# Tuning an antibody interface against a bacterial PIN domain protein

The target was a bacterial PIN domain-containing protein: MNILLDTHVFIWSTGNPQRLSQKVTDLLTDTSNTWMLSIASVWEMQIKLQLGKLNLNSKLPDLIENQQRVNNLQILPVELTHIYALNNLPSHHKDPFDRLLIVQAIVEQIQLASIDEIFDNYPIQRLW

The starting design was an antibody Fv: VH: EVQLVQSGAEVKKPGSSVKVSCKASGGSFSDSIISWVRQAPGQGLEWMGGIYLGYGLINYAQKFQGRVTITADESTSTAYMELSSLRSEDTAVYYCARLAVSSDGKVSISWGQGTLVTVSS VL: NFMLTQPHSVSESPGKTVTISCTRSSGNIYALEIYWYQQRPGSAPTTVIYRDDKRPSGVPDRFSGSIDSSSNSASLTISGLKTEDEADYYCQSQVLSLISLVFGGGTKLTVL

Predicted starting complex, target first:
């Protein structure tokens, strides 16, 4: 199955896997599953790094490239259909990165791995 | 509270088509998934396909691909299922079901009353 | 692709507890959300459990759902069994970001 990782799940899976739930750990270690990360999440990480609000053990490009090689990480691009789908999304919260991730999960029909219970208020399956 | 009212029973000849309607009242139509499920006499529930109108998503069960068409009219809050090239084994009760997620994460699932379609020569 | 397998029938006496299983044929049951429906003869299905273990409003708390990873199955448990619980019960996989559904074969519950 395809599993879309939110930013925290991606970071934890690469450096702090003990912070993942047992369900997410089991799903990510199953090699029949594909790890997906939105390009919008990569952009969010870049912003947080430049603001000093995120620390990584390696440079972001090297981290992404390594995960593509080691875990077959797939980067999910943002398409116009995702942007236009935002018009149909209920306003349960304001974070533009989360809102884009939700519409990508809906439009691409992908399950989302996240600790954040706010995602349960949307018509998506949250894995945790 | 959403209610789903389906069109009445139909008797059809083999090789013809049937179009069943499902009208929703009491909720947002575009923010929900409408599924079509049939049940042949003495048999279990069988998913045929579904529509998520607000996102333009439609999917069909492989068994029915090419014979089933699911559409919706947002202005009338009505979903439609059309099954073509009818055979005697298509005799069944056809249900629509609506799934929606509320702002508190509760899932609302409503079922229509069912539509009996009888295919006989 | 996978199947959900249920026993064909179960029976139990009033006041007792019954458990209906729903086993996933391939893949991990934890990757699914499991729904349970009750269907009386001549009637449309009604939902008794959603998202593995949650009850809709109006469903008695003697109905409960659970997931067991070791048997790769979901279960519907009905305690304090009543004659009105005699019905067919279906499990179903529901993936909210996917509109595809898989139903179990159904289980006839007889209350003796």
């Amino acid at each position: 199955m395809n599993i879309l990782l939110d930013t925290h799940v991606f970071i934890w899976s690469t450096g702090n896997p003990q912070r993942l739930s047992q369900k997410v750990t089991d799903l990510l270690t199953d090699t029949s599953n594909t790890w997906m990360l939105s390009i919008a999440s990569v952009w969010e990480m870049q912003i947080k790094l430049q603001l000093g609000k995120l620390n990584l053990n390696s440079k972001l490009p090297d981290l992404i490239e390594n995960q593509q090689r080691v875990n077959n990480l797939q980067i999910l691009p943002v398409e116009l259909t995702h942007i236009y789908a935002l018009n149909n999304l209920p306003s349960h919260h304001k974070d533009p990165f989360d809102r884009l991730l939700i519409v990508q999960a809906i439009v691409e029909q992908i399950q989302l791995a996240s600790i954040d219970e706010i995602f349960d208020n949307y018509p998506i399956q949250r894995l945790w | 509270e959403v209610q789903l009212v389906q069109s009445g029973a139909e008797v059809k000849k083999p090789g013809s088509s049937v179009k069943v309607s499902c009208k929703a009242s009491g909720g947002s139509f575009s923010d929900s998934i409408i599924s079509w499920v049939r049940q042949a006499p003495g048999q279990g529930l069988e998913w045929m396909g579904g529509i998520y109108l607000g996102y333009g998503l439609i999917n069909y069960a492989q068994k029915f691909q090419g014979r089933v068409t699911i559409t919706a009219d947002e202005s009338t809050s009505t979903a439609y299922m059309e099954l073509s090239s009818l055979r005697s084994e298509d005799t069944a009760v056809y249900y629509c079901a609506r799934l929606a997620v509320s702002s508190d994460g509760k899932v609302s699932i409503s079922w229509g009353q069912g539509t009996l379609v009888t295919v006989s020569s | 692709n996978f199947m959900l397998t249920q026993p064909h029938s179960v029976s139990e006496s009033p006041g007792k507890t019954v458990t209906i299983s729903c086993t996933r044929s391939s893949g991990n049951i934890y990757a699914l959300e499991i729904y349970w429906y009750q269907q009386r003869p001549g009637s449309a299905p009604t939902t008794v459990i959603y998202r593995d273990d949650k009850r809709p409003s109006g469903v008695p708390d003697r109905f409960s759902g659970s997931i067991d990873s070791s048997s790769n199955s979901a279960s519907l448990t009905i305690s304090g069994l009543k004659t009105e619980d005699e019905a067919d019960y279906y499990c179903q996989s529901q993936v909210l970001s996917l509109i595809s559904l898989v139903f179990g074969g159904g289980t006839k519950l007889t209350v003796l």

All structures and binding effects described here were computed, and none was tested experimentally. Residues are numbered sequentially along each chain.

In the starting model, heavy Tyr55 in CDR-H2 lay against target Ala85, Asn88 and Ile106, while CDR-H3 met target Asn121 through Pro123. On the light chain, CDR-L1 reached target Met1, Lys23, Gln111 and Gln125, and CDR-L3 ran along target Gln109 to Gln111 and Pro123 to Gln125. Each round mutated the template, meaning the best design so far.

## Round 1: Light S97G

The thing to know about light S97G is that it strengthened the predicted interaction. In CDR-L3, serine had touched target Gln109 and Ile124 and hydrogen-bonded to the Ile110 backbone. Glycine instead made backbone bonds to target Gln109 and Pro123, and light Leu96 gained one to target Gln125. Glycine's flexibility probably let the loop settle, outweighing some lost heavy-chain contacts. This variant became the template.

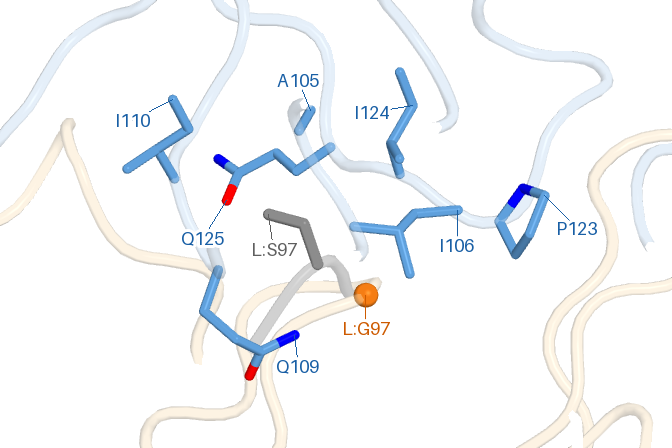
Light S97G is shown with the old residue in gray, the new in orange, and target residues including Gln109 and Pro123 in blue. Dashes in these pictures mark polar contacts in a single prediction; some don't hold up in repeat predictions, and the text doesn't count them.

## Round 2: Light A31G and L96G

Relative to the template, light A31G with L96G made a better predicted binder. In CDR-L1, position 31 traded contact with target Met1 for a backbone hydrogen bond to Gln125. Light position 96 lost its packing along target Pro123 to Gln125, while heavy-chain contacts with target Tyr122 and Pro123 returned. Neither mutation could be credited alone, and both were carried forward.

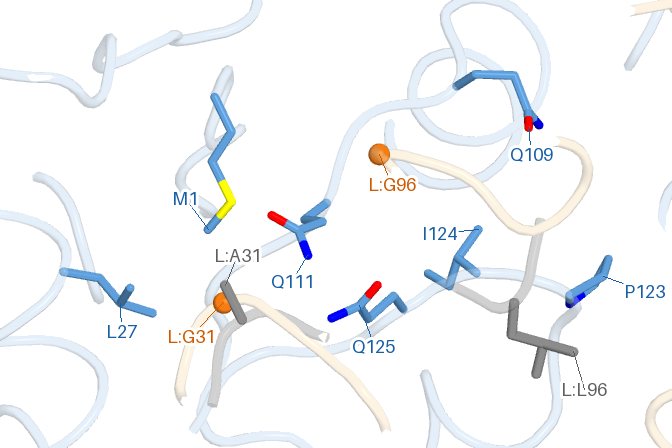
Light A31G and L96G are shown with target Met1, Gln111 and Pro123 to Gln125.

## Round 3: Heavy G105S

The heavy G105S variant's modeled grip was about as tight as before. Serine kept this CDR-H3 position's backbone hydrogen bond to target Asn121 and added contact with Asp120. A small side chain apparently fitted without contributing much, so the template kept glycine.

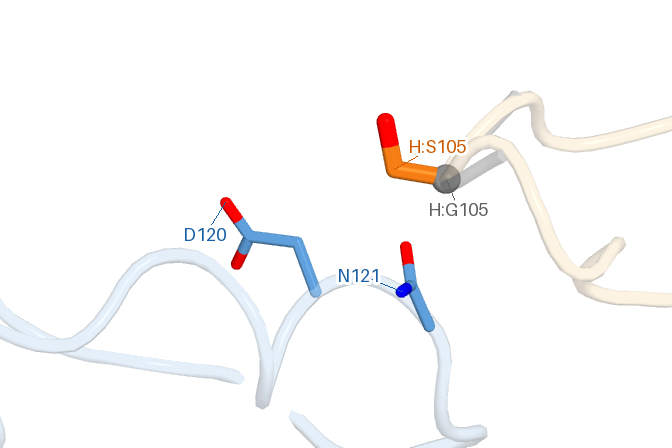
Heavy G105S is shown beside target Asp120 and Asn121.

## Round 4: Light Y30L and G96T

Introducing light Y30L and G96T brought a decline in predicted binding. In CDR-L1, Tyr30 had covered Lys23, Asp26 and Leu27 on a target helix, whereas leucine reached only Lys23. Light Thr96 merely grazed target Gln109. Reduced helix coverage was a plausible cause, though threonine may have contributed. Neither was kept.

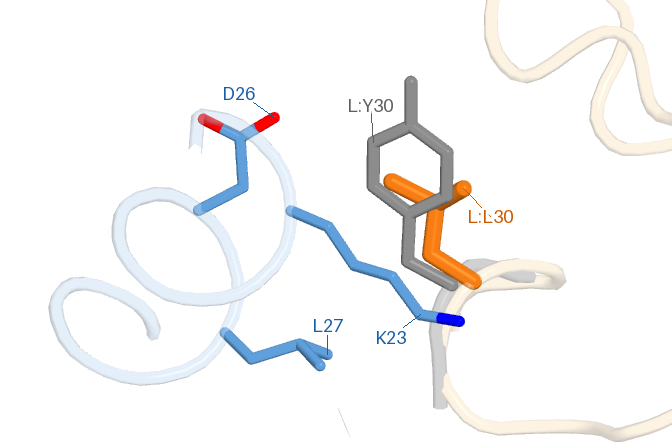
Light Y30L is shown with target Lys23, Asp26 and Leu27.

## Round 5: Light Y30W and L98V

The main point about light Y30W with L98V is that the pair weakened the computed interaction. Tryptophan gained target Gln22 but lost the hydrophobic Leu27. In CDR-L3, valine preserved leucine's contacts with target Gln109 and Pro123 and added Ile124. Losing Leu27 may have mattered, but the two effects could not be separated, and the template stood.

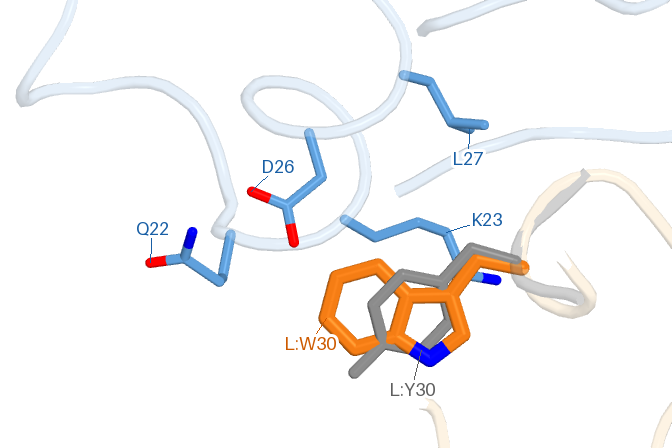
Light Y30W is shown with target Gln22, Lys23, Asp26 and Leu27.

## Round 6: Heavy Y55S

Compared with the template, heavy Y55S made a far poorer predicted binder. Tyrosine had bridged Ala85 and Asn88 on one target helix and Ile106 on another. Serine was probably too short to span them, although the variant could not be placed reliably enough to read its contacts. Tyrosine stayed.

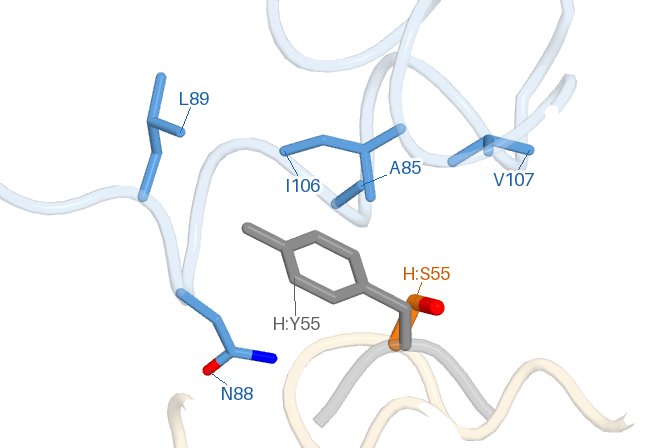
Heavy Y55S is shown with target Ala85, Asn88 and Ile106.

## Round 7: Light G31L

The light G31L variant's predicted grip was looser than before. Leucine reached target Met1, Ile3 and Leu27 and kept the backbone hydrogen bond to Gln111, but lost the one to Gln125. The added hydrophobic contact apparently did not repay the disturbance to the backbone, and the mutation was dropped.

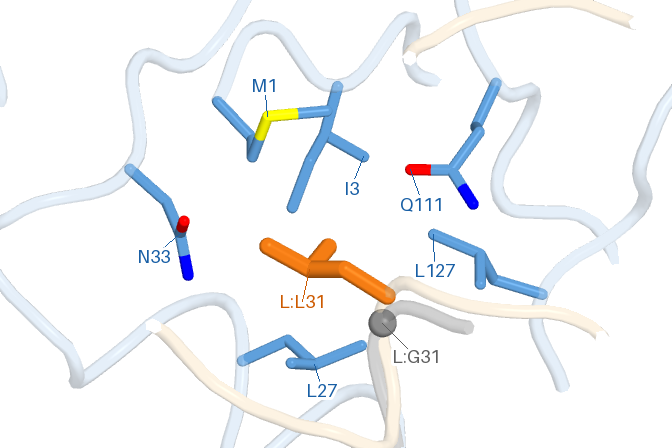
Light G31L is shown with target Met1, Ile3, Leu27 and Gln111.

## Round 8: Heavy Y55T

Introducing heavy Y55T produced a steep decline in computed binding. No dependable model of the complex emerged, so any explanation was tentative. Threonine offers only a methyl group more than serine, probably too little to replace a ring lying across target Ala85, Asn88 and Ile106. The template was unchanged.

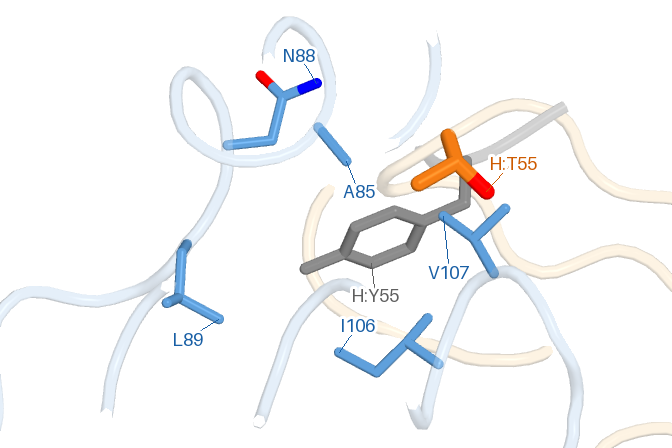
Heavy Y55T is shown near target Ala85, Asn88 and Ile106.

## Round 9: Light G97R

What mattered about light G97R was that it greatly weakened the predicted interaction. In the template, the glycine backbone hydrogen-bonded to that of target Gln109. Arginine only rested against that residue, and light Gly31 lost its bond to target Gln111. As in round 1, a side chain here seemed to hinder close backbone approach. Glycine was retained.

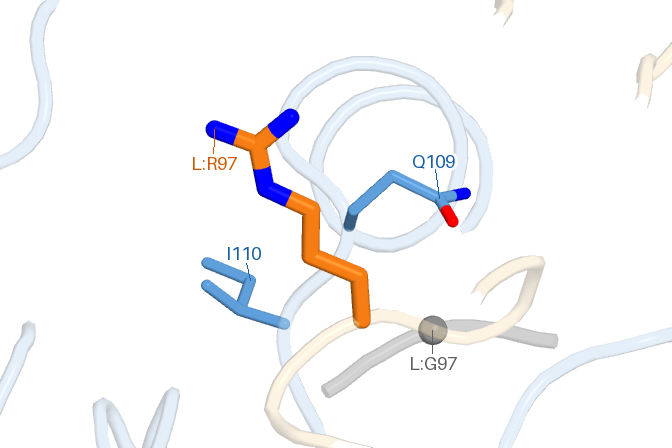
Light G97R is shown beside target Gln109 and Ile110.

## Round 10: Light Y30D

Relative to the template, light Y30D made a poorer binder in the model. Aspartate still touched target Lys23 and Leu27, but put a negative charge near target Asp26, where the ring had packed. Repulsion and a smaller surface probably both counted against it, and it was set aside.

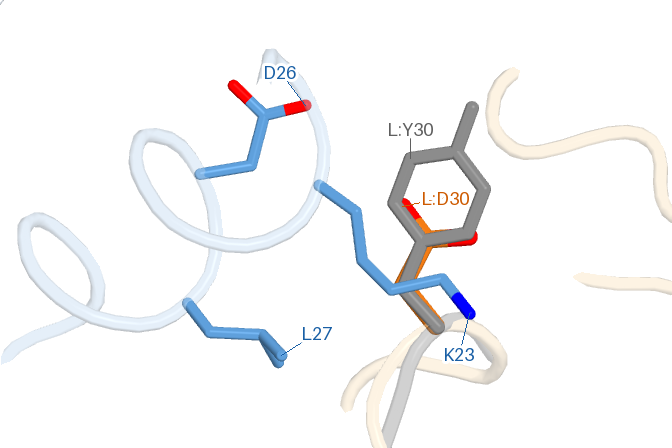
Light Y30D is shown with target Lys23, Asp26 and Leu27.

## Round 11: Heavy Y55L and light G97S

With heavy Y55L and light G97S, the modeled grip was far looser than before. Leucine touched the same target residues as tyrosine had. Serine reversed the round 1 mutation, and light positions 97, 98 and 99 all lost their backbone hydrogen bonds to target Gln109. That loss was a likely contributor, but leucine's share remained unknown. Both were discarded.

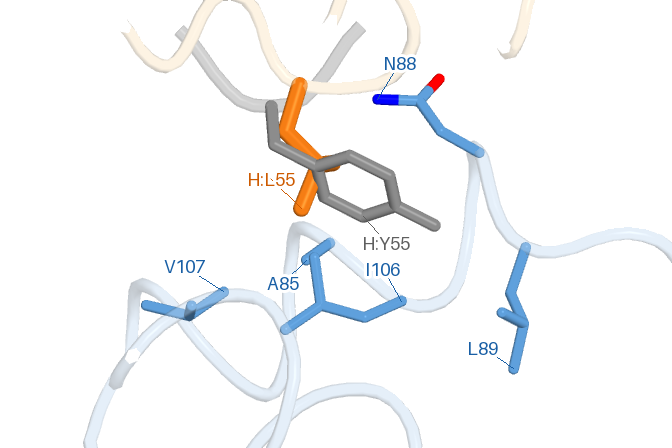
Heavy Y55L is shown with target Ala85, Asn88 and Ile106.

## Round 12: Heavy Y52F

Introducing heavy Y52F gave an improvement in predicted binding. Either ring at this CDR-H2 position lay against target Ile106 and Pro123, nonpolar partners that probably suited phenylalanine because it has no hydroxyl to strip of water. Nearby, heavy Tyr55 gained a hydrogen bond to the backbone of target Asn88. The mutation joined the template.

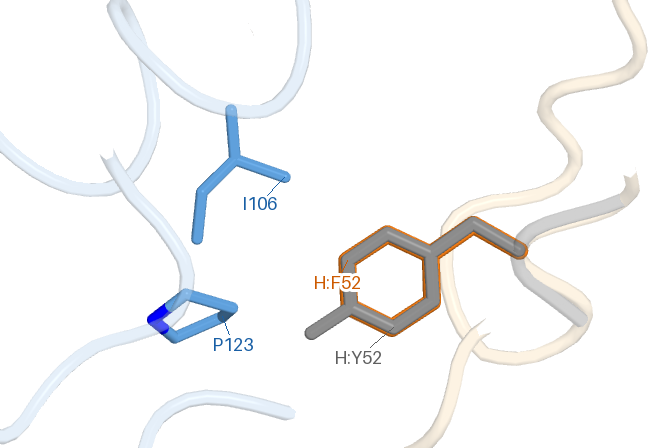
Heavy Y52F is shown beside target Ile106 and Pro123.

## Round 13: Light L32W

The thing to note about light L32W is that it weakened the modeled interaction. This CDR-L1 leucine had scarcely reached the target, while tryptophan pressed against target Met1 and Gln111, and light Glu33 and Gly97 gained backbone bonds to target Gln125. These gains did not explain the decline. Leucine stayed.

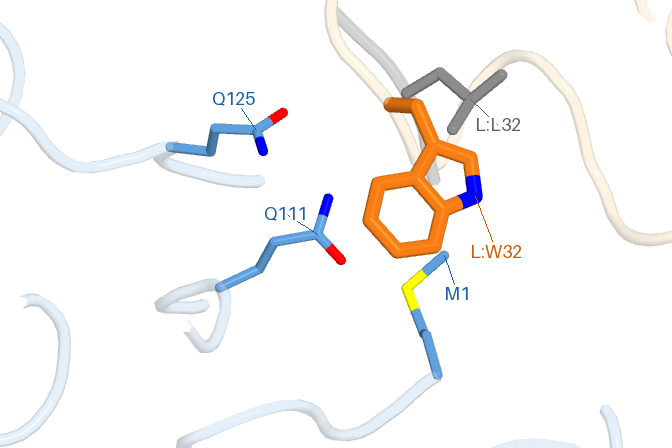
Light L32W is shown with target Met1, Gln111 and Gln125.

## Round 14: Heavy G105Y

Against the template, heavy G105Y made a poorer predicted binder. Tyrosine added packing against target Asp120 and Asn121, but hydrogen bonds disappeared between heavy Ser103 and target Asn121, and between light Arg51 and target Ile124. Since serine had been tolerated, the ring's bulk probably displaced its neighbors. It was not kept.

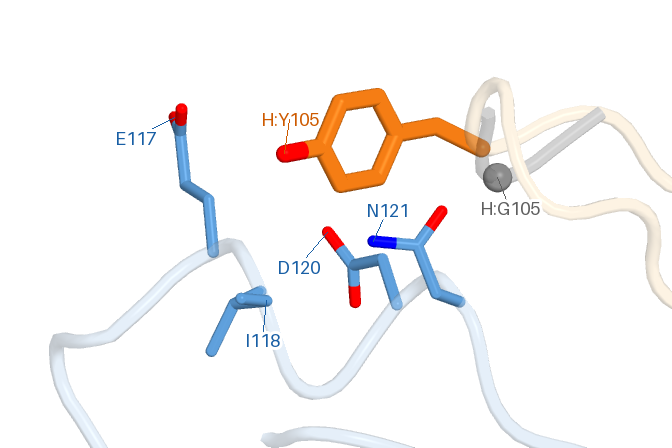
Heavy G105Y is shown with target Glu117, Ile118, Asp120 and Asn121.

## Round 15: Light Q94T

The light Q94T variant's computed grip was tighter than before. In CDR-L3, glutamine had only brushed target Gln125, whereas threonine hydrogen-bonded to it. Light Gly96 and Arg51 also gained bonds to the backbones of target Gln111 and Tyr122, respectively. The shorter, less flexible side chain probably positioned its polar group better. This became the template.

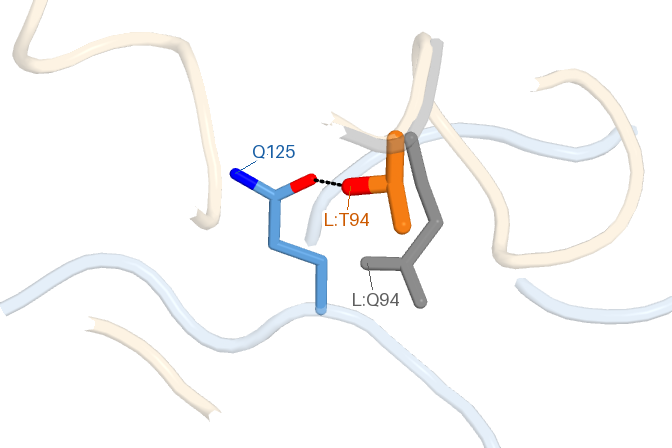
Light Q94T is shown beside target Gln125.

## Round 16: Light L98Y

Introducing light L98Y yielded no clear shift in predicted binding. Tyrosine preserved contacts with target Gln109, Pro123 and Ile124 and added a hydrogen bond to the Ile124 backbone, but light Gly97 lost its bond to target Gln109. Gain and loss may have canceled, and the template kept leucine.

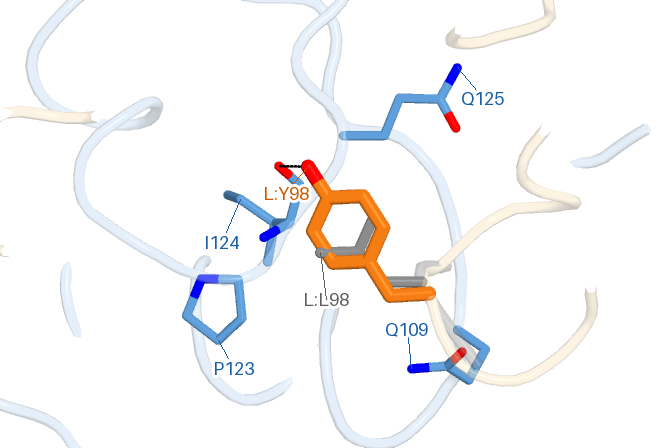
Light L98Y is shown with target Gln109, Pro123 and Ile124.

## Round 17: Heavy Y55T and S103N

The point about heavy Y55T with S103N is that together they sharply weakened the predicted interaction. Threonine lost target Ala85 and Asn88 and hardly reached Ile106. In CDR-H3, asparagine added a hydrogen bond to target His92, while some light-chain contacts fell away. Given round 8, Y55T probably drove the decline. Neither was adopted.

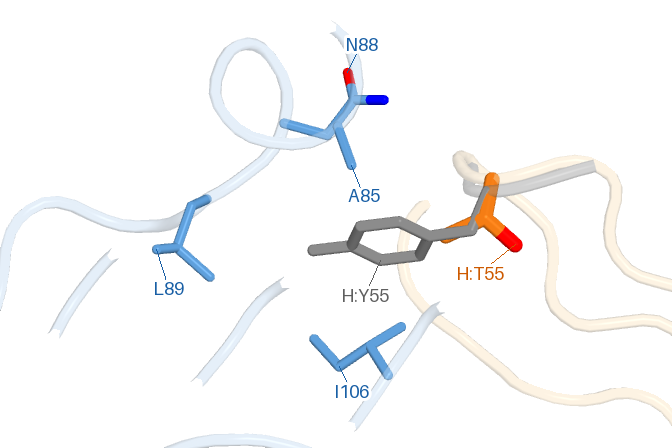
Heavy Y55T is shown with target Ala85, Asn88, Leu89 and Ile106.

## The final design and what the target wants

The best design came from round 15 and combined heavy Y52F with light A31G, Q94T, L96G and S97G. It was predicted to bind far better than the start, with a confidently modeled interface.

Its sequence was: VH: EVQLVQSGAEVKKPGSSVKVSCKASGGSFSDSIISWVRQAPGQGLEWMGGIFLGYGLINYAQKFQGRVTITADESTSTAYMELSSLRSEDTAVYYCARLAVSSDGKVSISWGQGTLVTVSS VL: NFMLTQPHSVSESPGKTVTISCTRSSGNIYGLEIYWYQQRPGSAPTTVIYRDDKRPSGVPDRFSGSIDSSSNSASLTISGLKTEDEADYYCQSTVGGLISLVFGGGTKLTVL

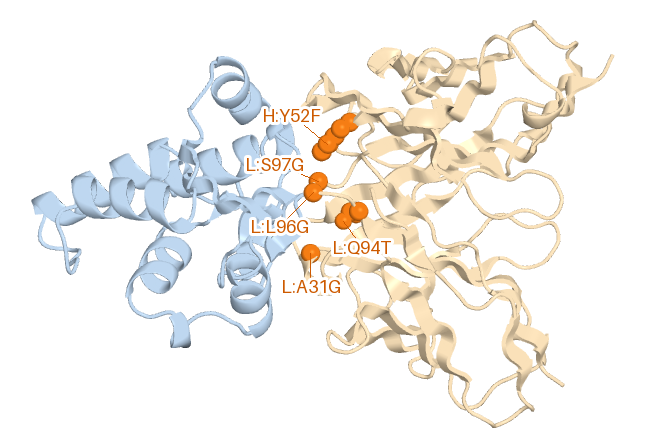
The final complex is shown with the target in pale blue, the binder in pale orange and the mutated side chains as orange spheres.

The predictions favored aromatic rings against the target's helices: heavy Tyr55 above all, across target Ala85, Asn88 and Ile106; heavy Phe52 on target Ile106 and the adjoining Pro123; and light Tyr30 over target Lys23, Asp26 and Leu27. Along target Gln109, Gln111 and Gln125, they favored small residues that allowed hydrogen bonding, namely light Gly97 and Thr94, with Gly31 and Gly96 beneficial as a pair.

They disfavored short polar residues at heavy 55, negative charge at light 30, the side chains tried at light 97, and bulk at light 31, light 32 or heavy 105. Extra contact alone was a poor guide to predicted binding, especially when it came at the cost of existing backbone hydrogen bonds.